Fitting a minibinder to the ribosomal silencing factor RsfS

The surface this binder covers on RsfS, a bacterial ribosomal silencing factor, is a patch of beta strands with loops and short helical stretches around it. Aromatic and other nonpolar side chains fill the middle, and charged ones line the rim.

The target sequence is: MSNQAKEMAQKIAEWIDEKKGKDIDVLNIENLSTIADYFVLASGTSTTQVQAIADHIEEKAEKFEEFSLLRKEGYREGRWILLDFNEVIVHVFHEEERDFYKLERLWQDAKNINLKRD

The starting binder, 92 residues long, is: RARFLRELRRSFPPLDKADLAEVVRLIGEPPEDGSMAHLHAEVQEIVERAAREQGLDVEEAAARAFFGFVQFRRYFLADPELQEEVEAYLES

Predicted complex (target, then binder):
Amino acid sequence: MSNQAKEMAQKIAEWIDEKKGKDIDVLNIENLSTIADYFVLASGTSTTQVQAIADHIEEKAEKFEEFSLLRKEGYREGRWILLDFNEVIVHVFHEEERDFYKLERLWQDAKNINLKRD
Amino acid sequence: RARFLRELRRSFPPLDKADLAEVVRLIGEPPEDGSMAHLHAEVQEIVERAAREQGLDVEEAAARAFFGFVQFRRYFLADPELQEEVEAYLES
Repeated sequence: MSNQAKEMAQKIAEWIDEKKGKDIDVLNIENLSTIADYFVLASGTSTTQVQAIADHIEEKAEKFEEFSLLRKEGYREGRWILLDFNEVIVHVFHEEERDFYKLERLWQDAKNINLKRD
Repeated sequence: RARFLRELRRSFPPLDKADLAEVVRLIGEPPEDGSMAHLHAEVQEIVERAAREQGLDVEEAAARAFFGFVQFRRYFLADPELQEEVEAYLES
């Protein structure tokens, strides 16, 4: 049942927004891959902001048992940080890296969770 | 095993053995030996070149390869023996 994973992804999107993350997307990938139920994508305008967004996510996630961080990659460079929470995988990109991936091409708007992005 | 190899091949456009072996090596390179972003950029370049040469949709191929990179990197970092088996298969 992916309802918990959906709630996890929504919380992460809110936490990213608190740190002024940009281009926040919550993507249901259940039909595209067995790796996870959701990807959460976001961008920062500097390596420092990318790191700060990732730090904030980890800090907030520690208050909830369903968030078990299995792996963190890319933190030191701050251009693409991956946080693996098993059912949900978070990708925080420096905005220069975001366009190279074109991930929205594979997802339709109907599969995105409706989250407001300022 | 057959499912694993089938999913691996689905994540990437048709690649010759040398290119696929290089993709597998890059995907499974330990974190301390390289930057994930740099490793992915090398994989993406191989994938985009192959897609262009075959007249495939380059952006779709790159996006699928992103999923493959993330998915198979989790598997190879968790199980280096699996990565070695796949490399040996590709070299045979």

The binder meets this surface mainly with its third and fourth helices. Every structure and binding outcome here comes from computation, with nothing measured in the lab. At each step, a script mutates the best design so far, and the variant is compared with that design.

Binder Ala63, in helix 4, rests against the target's Leu106. Is predicted binding tighter or looser after A63S?

Result: Neither, really. Serine keeps that contact and hydrogen bonds to the backbone of target Lys102, but binder Gln71 loses its bond to target Ser33. Gains and losses may cancel, and alanine stays.

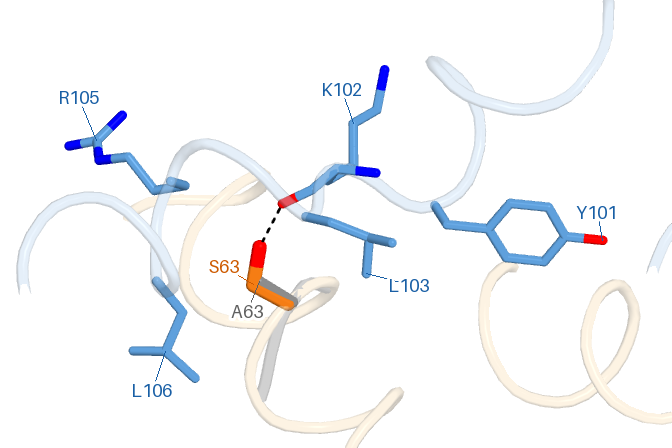
A63S near target Lys102 and Leu106, with the old side chain in gray, the new one in orange and target residues in blue. Dashes in these pictures mark polar contacts in a single prediction; only those that persist from model to model count as bonds in the text.

Binder Arg73, in helix 4, lies against target Glu73 and forms a salt bridge with it. If we swap in R73Y, does the modelled hold on the target change?

Result: Yes, it loosens. Tyrosine still touches the glutamate, but the salt bridge is gone and the binder shifts position. A neutral ring is probably a poor substitute for a positive charge here, and arginine stays.

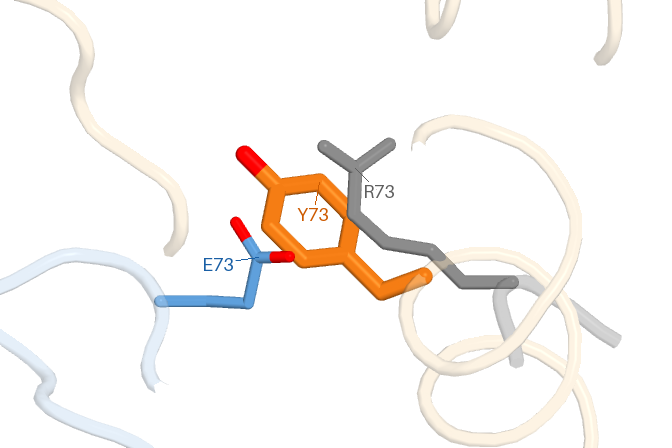
R73Y beside target Glu73.

Binder Glu59, early in helix 4, touches target Lys102 and forms a salt bridge with target Arg105. Should we expect E59Q to bind better or worse?

Result: Neither, it's about the same. Glutamine leans on Arg105 without a salt bridge, suggesting that this particular charge pair adds little. The starting design remains the best so far.

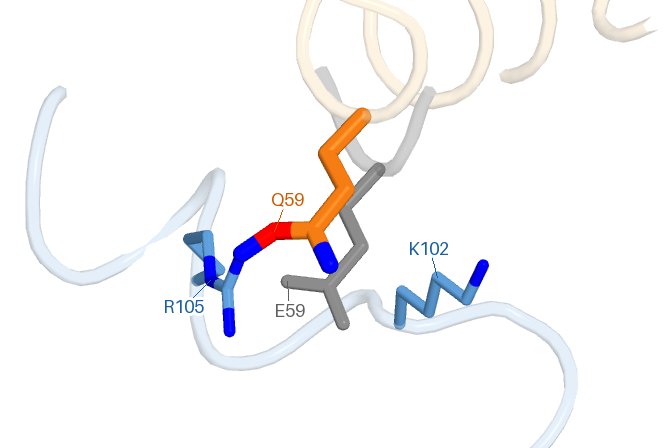
E59Q with target Lys102 and Arg105.

The next step changes the same glutamate along with binder Asp33, a loop residue with no steady target contact. Is D33Q with E59D a predicted improvement?

Result: Yes, and both mutations carry forward. Gln33 makes no steady contact either, while Asp59 forms salt bridges with both Lys102 and Arg105 of the target. Binder His40, Ala41 and Gln44 also settle against target Phe100. The shorter acid may place its charge better, though the two mutations' effects cannot be separated.

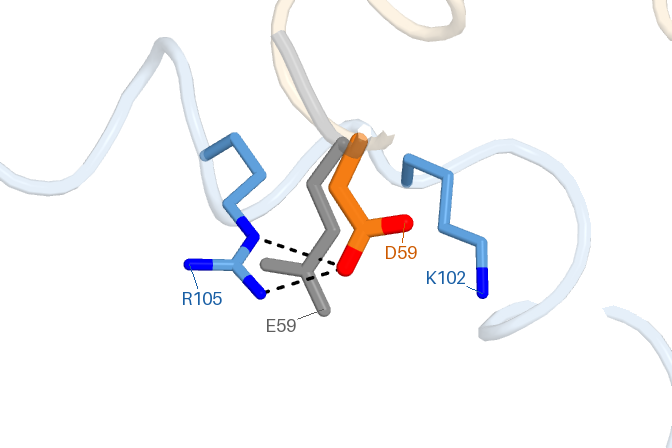
E59D with target Lys102 and Arg105.

Binder His38, in helix 3, has no steady partner on the target. Is H38D predicted to bind worse than the best design so far?

Result: No, it is better, and it is kept. Aspartate forms a salt bridge with target Arg79, and binder Glu60 gains one with target Arg105. The added attraction seems to outweigh having the target's negative Glu77 close by.

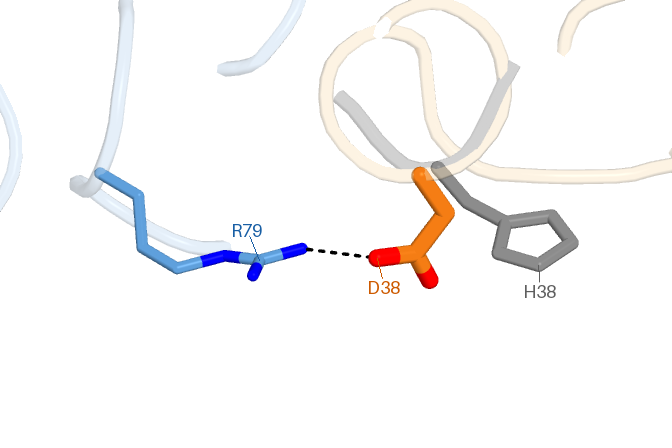
H38D beside target Arg79.

Binder Phe67, in helix 4, sits among the target's Ile29, Leu32, Phe39 and Leu106. Is computed binding tighter or looser after F67Y?

Result: Looser. Tyrosine keeps the other contacts but loses Leu106. Its hydroxyl adds bulk and polarity that this oily pocket probably accommodates poorly, so the mutation is dropped.

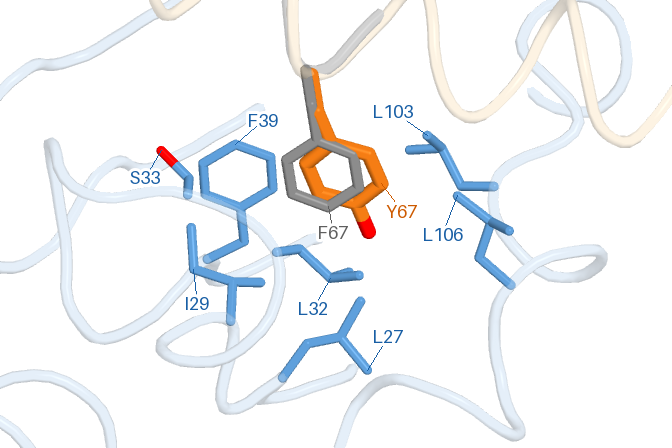
F67Y among target Ile29, Leu32, Phe39 and Leu106.

Binder Gln71, in helix 4, hydrogen bonds to Ser33 and Thr34 of a target loop and touches the neighboring Ile35. With Q71N, does the predicted hold change?

Result: Yes, it weakens. Asparagine still touches Ile35 but makes neither hydrogen bond. It offers the same amide on a side chain one carbon shorter, so reach is the likely problem. Glutamine stays.

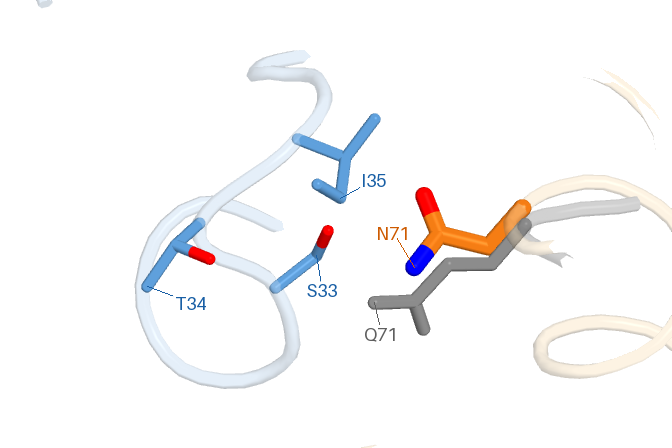
Q71N beside target Ser33, Thr34 and Ile35.

Binder Arg74, in helix 4, forms a salt bridge with target Asp84, hydrogen bonds to the backbone of target Ile35 and Asn86, and lies against Ile35. Binder Leu77, a turn further on, touches target Arg71. Should we expect better or worse binding from R74H with L77F?

Result: Far worse, and neither is kept. Phe77 still touches Arg71. His74 touches Ile35 and hydrogen bonds to Asp84, but the salt bridge and backbone bonds disappear. That loss is a plausible cause, although L77F may contribute.

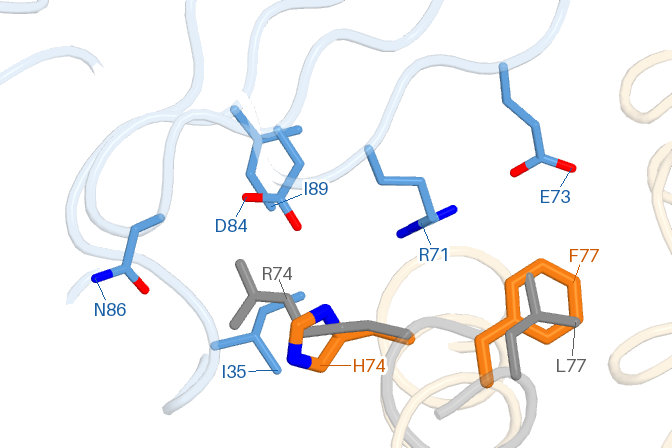
R74H and L77F with target Ile35, Arg71, Asp84 and Asn86.

Now binder Arg74, with its links to target Ile35, Asp84 and Asn86, changes alone. Is R74Q a predicted improvement?

Result: No, it's a step backward. Glutamine only grazes target Arg71 and Asp84. Arginine stays, and its combination of length, charge and several hydrogen bond donors looks hard to replace.

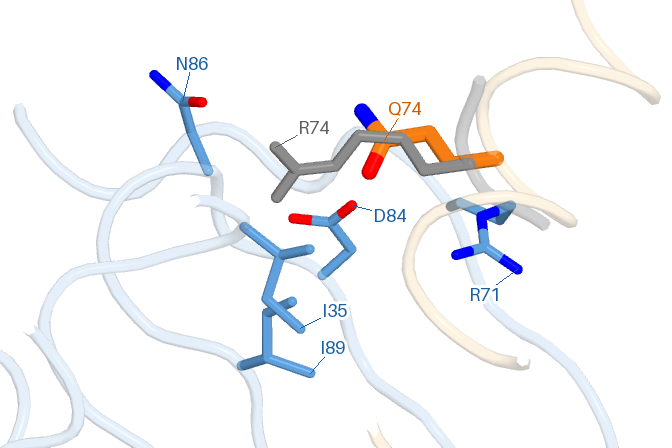
R74Q with target Ile35, Arg71, Asp84 and Asn86.

Binder Ala37, in helix 3, brushes target Glu77, Arg79, Trp80 and Tyr101, while binder Asp59 lies against target Lys102 and Arg105. Is A37G with D59G worse in the model?

Result: Yes, and both are dropped. Gly37 only skims Trp80, Gly59 hardly reaches Lys102 and Arg105, and binder Asp38 loses its salt bridge to Arg79. Glycine removes contact surface and tends to destabilize helices, so either mutation could be responsible.

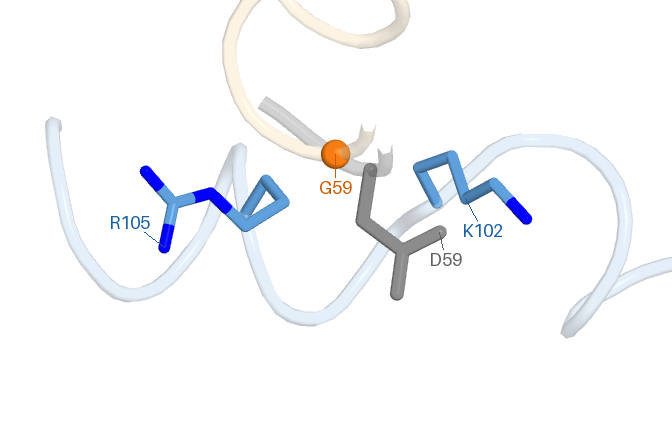
D59G with target Lys102 and Arg105.

Binder Gln44, in helix 3, rests on target Phe100 and hydrogen bonds to its backbone. Is predicted binding tighter or looser after Q44G?

Result: Looser. Glycine makes no steady contact, and binder Ala63 also comes away from target Lys102. The glutamine, which stays, may help secure this edge of the interface.

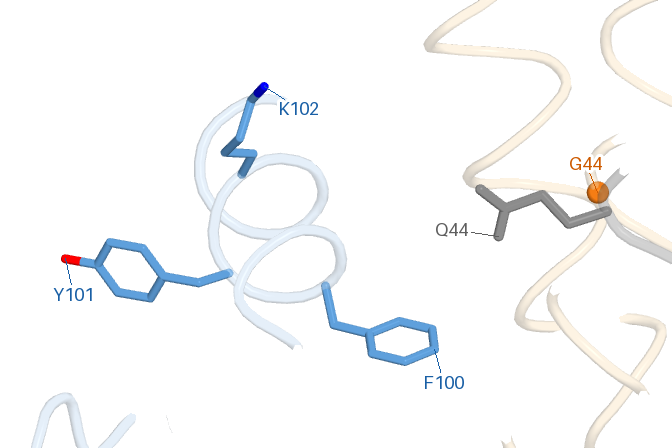
Q44G near target Phe100, Tyr101 and Lys102.

Back in helix 4, binder Phe67 touches target Ile29, Leu32, Phe39 and Leu106. If we swap in F67L, does the modelled hold change?

Result: Yes, it holds on better, and leucine carries forward. It keeps Leu32, Phe39 and Leu106 but gives up Ile29, and binder Glu60 loses its salt bridge to target Arg105. The contacts alone do not explain the gain. Given the tyrosine outcome, the pocket may prefer a smaller, wholly nonpolar side chain.

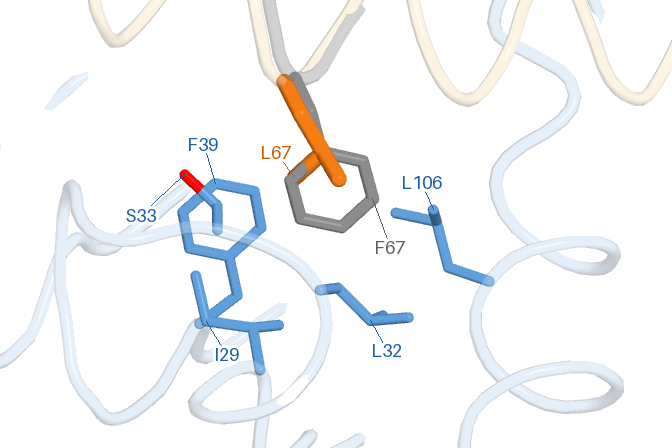
F67L among target Ile29, Leu32, Phe39 and Leu106.

Binder Phe69, in helix 4, leans on target Trp80. Should we expect F69V to bind better or worse?

Result: Far worse, so phenylalanine stays. Valine has no steady target contact, and the binder also loses the His40 contact with target Phe100 and the Gln71 bond to target Ser33. The ring probably both covers Trp80 and supports the binder's shape, and short, branched valine is a poor helix former besides.

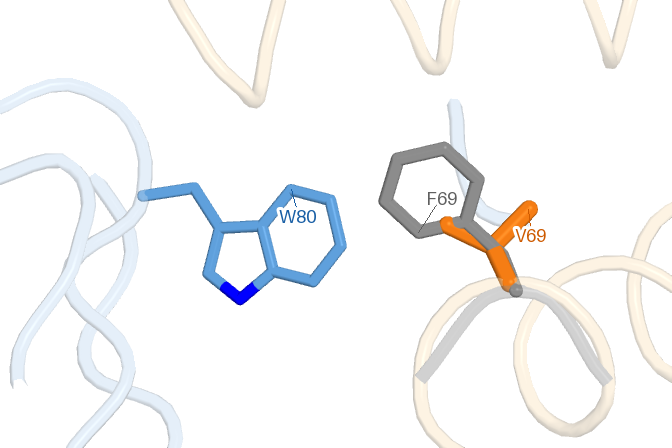
F69V beside target Trp80.

Binder Pro31, in a loop, just brushes target Glu73. Binder Phe66, in helix 4, nestles among target Phe39, Trp80, His91, Phe93, Tyr101 and Leu103. Is P31T with F66L a predicted improvement?

Result: No, it's a large step backward, and both are dropped. Thr31 is as marginal as the proline, while Leu66 loses Phe39, His91 and Phe93. An underfilled aromatic pocket is the likelier explanation, though the loop mutation is not ruled out.

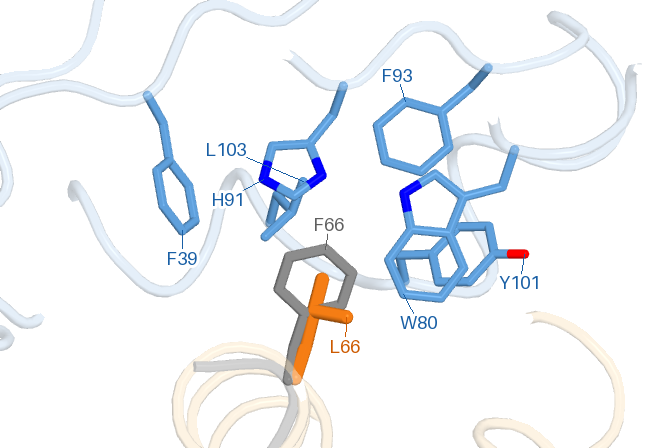
F66L among target Phe39, Trp80, His91, Phe93, Tyr101 and Leu103.

Binder Ala62, in helix 4, sits against target Lys102. Is A62L predicted to be worse than the best design so far?

Result: Yes, it is worse. Leucine makes no steady contact despite its size, binder Gln44 loses its bond to target Phe100, and binder Asp59 and Ala63 lose contacts too. The extra bulk may disturb a close fit, and alanine stays.

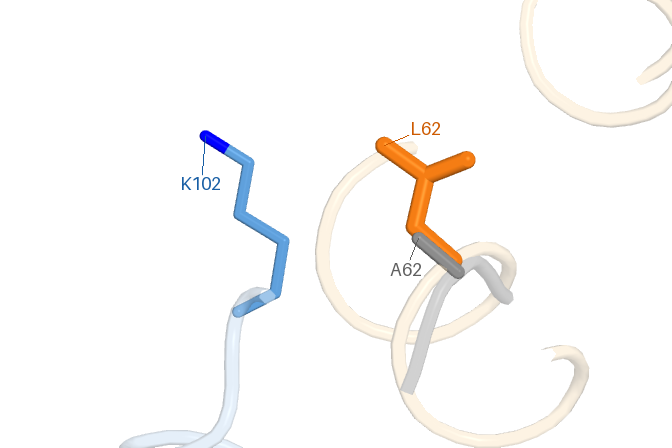
A62L beside target Lys102.

Binder Pro14 lies in a loop with no steady target contact. Is computed binding tighter or looser after P14V?

Result: Neither, really. Valine finds no partner either, as might be expected away from the interface. Proline stays.

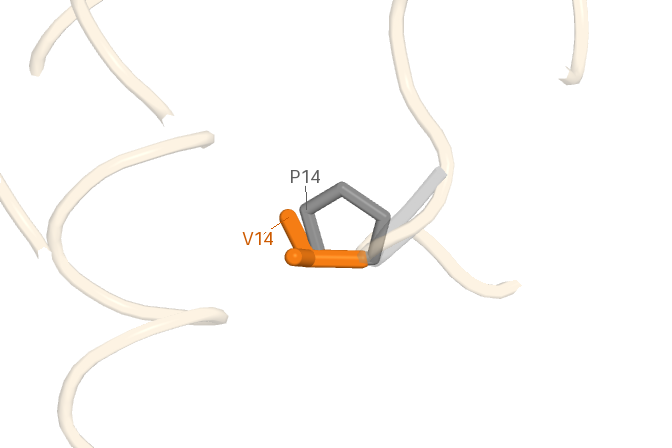
P14V, with no target residue close enough to be drawn.

Binder Gln44 still rests on target Phe100 and bonds to its backbone. With Q44F, does the predicted hold change?

Result: Yes, it loses hold, and the mutation is dropped. The new ring only grazes Phe100 and cannot donate the hydrogen bond. An aromatic neighbor is apparently not enough to make an aromatic replacement fit.

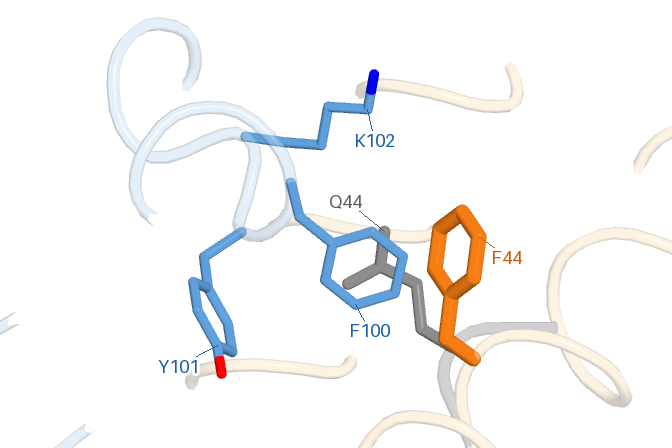
Q44F near target Phe100, Tyr101 and Lys102.

Leucine is closer in size to binder Gln44, the partner of target Phe100. Should we expect Q44L to bind better or worse?

Result: Worse, and glutamine stays. Leucine makes no steady contact, and binder His40 also leaves Phe100. Glycine, phenylalanine and leucine all give up the backbone hydrogen bond, which points to the amide as the useful feature.

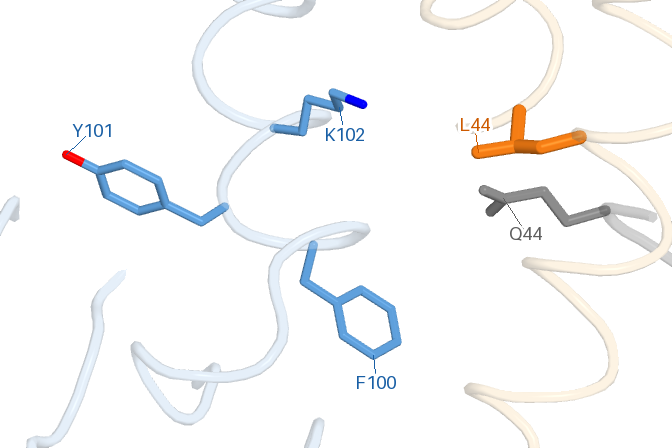
Q44L near target Phe100, Tyr101 and Lys102.

The best design overall carries D33Q, H38D, E59D and F67L. It is predicted to bind far better than the starting design, with a confidently modelled interface.

Its sequence is: RARFLRELRRSFPPLDKADLAEVVRLIGEPPEQGSMADLHAEVQEIVERAAREQGLDVDEAAARAFLGFVQFRRYFLADPELQEEVEAYLES

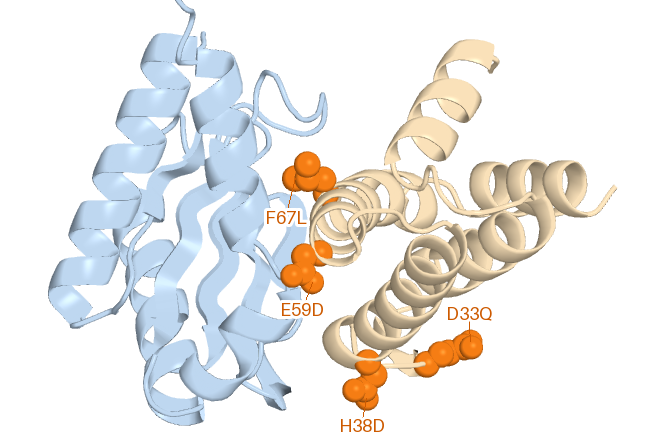
The final complex, with the target in pale blue, the binder in pale orange and side chains that differ from the start as orange spheres.

So what does RsfS want from a binder? In the middle, the predictions favor nonpolar side chains matched to each site: binder Phe69 against target Trp80, binder Leu67 against target Leu32, Phe39 and Leu106, and probably a full ring at binder position 66 in the aromatic pocket.

Around the rim, they favor complementary charges and hydrogen bonds with enough reach. Binder Arg73 and Arg74 meet target Glu73 and Asp84, and binder Asp38 meets target Arg79. Binder Asp59 suits target Lys102 and Arg105, though it is only tested alongside another mutation. Glutamines at binder positions 44 and 71 bond to the target's Phe100 backbone and its Ser33 and Thr34 loop.

The predictions argue against added bulk at binder position 62, tyrosine at 67, a small side chain at 69, and shortening or replacing the arginines and glutamines that tie down the rim.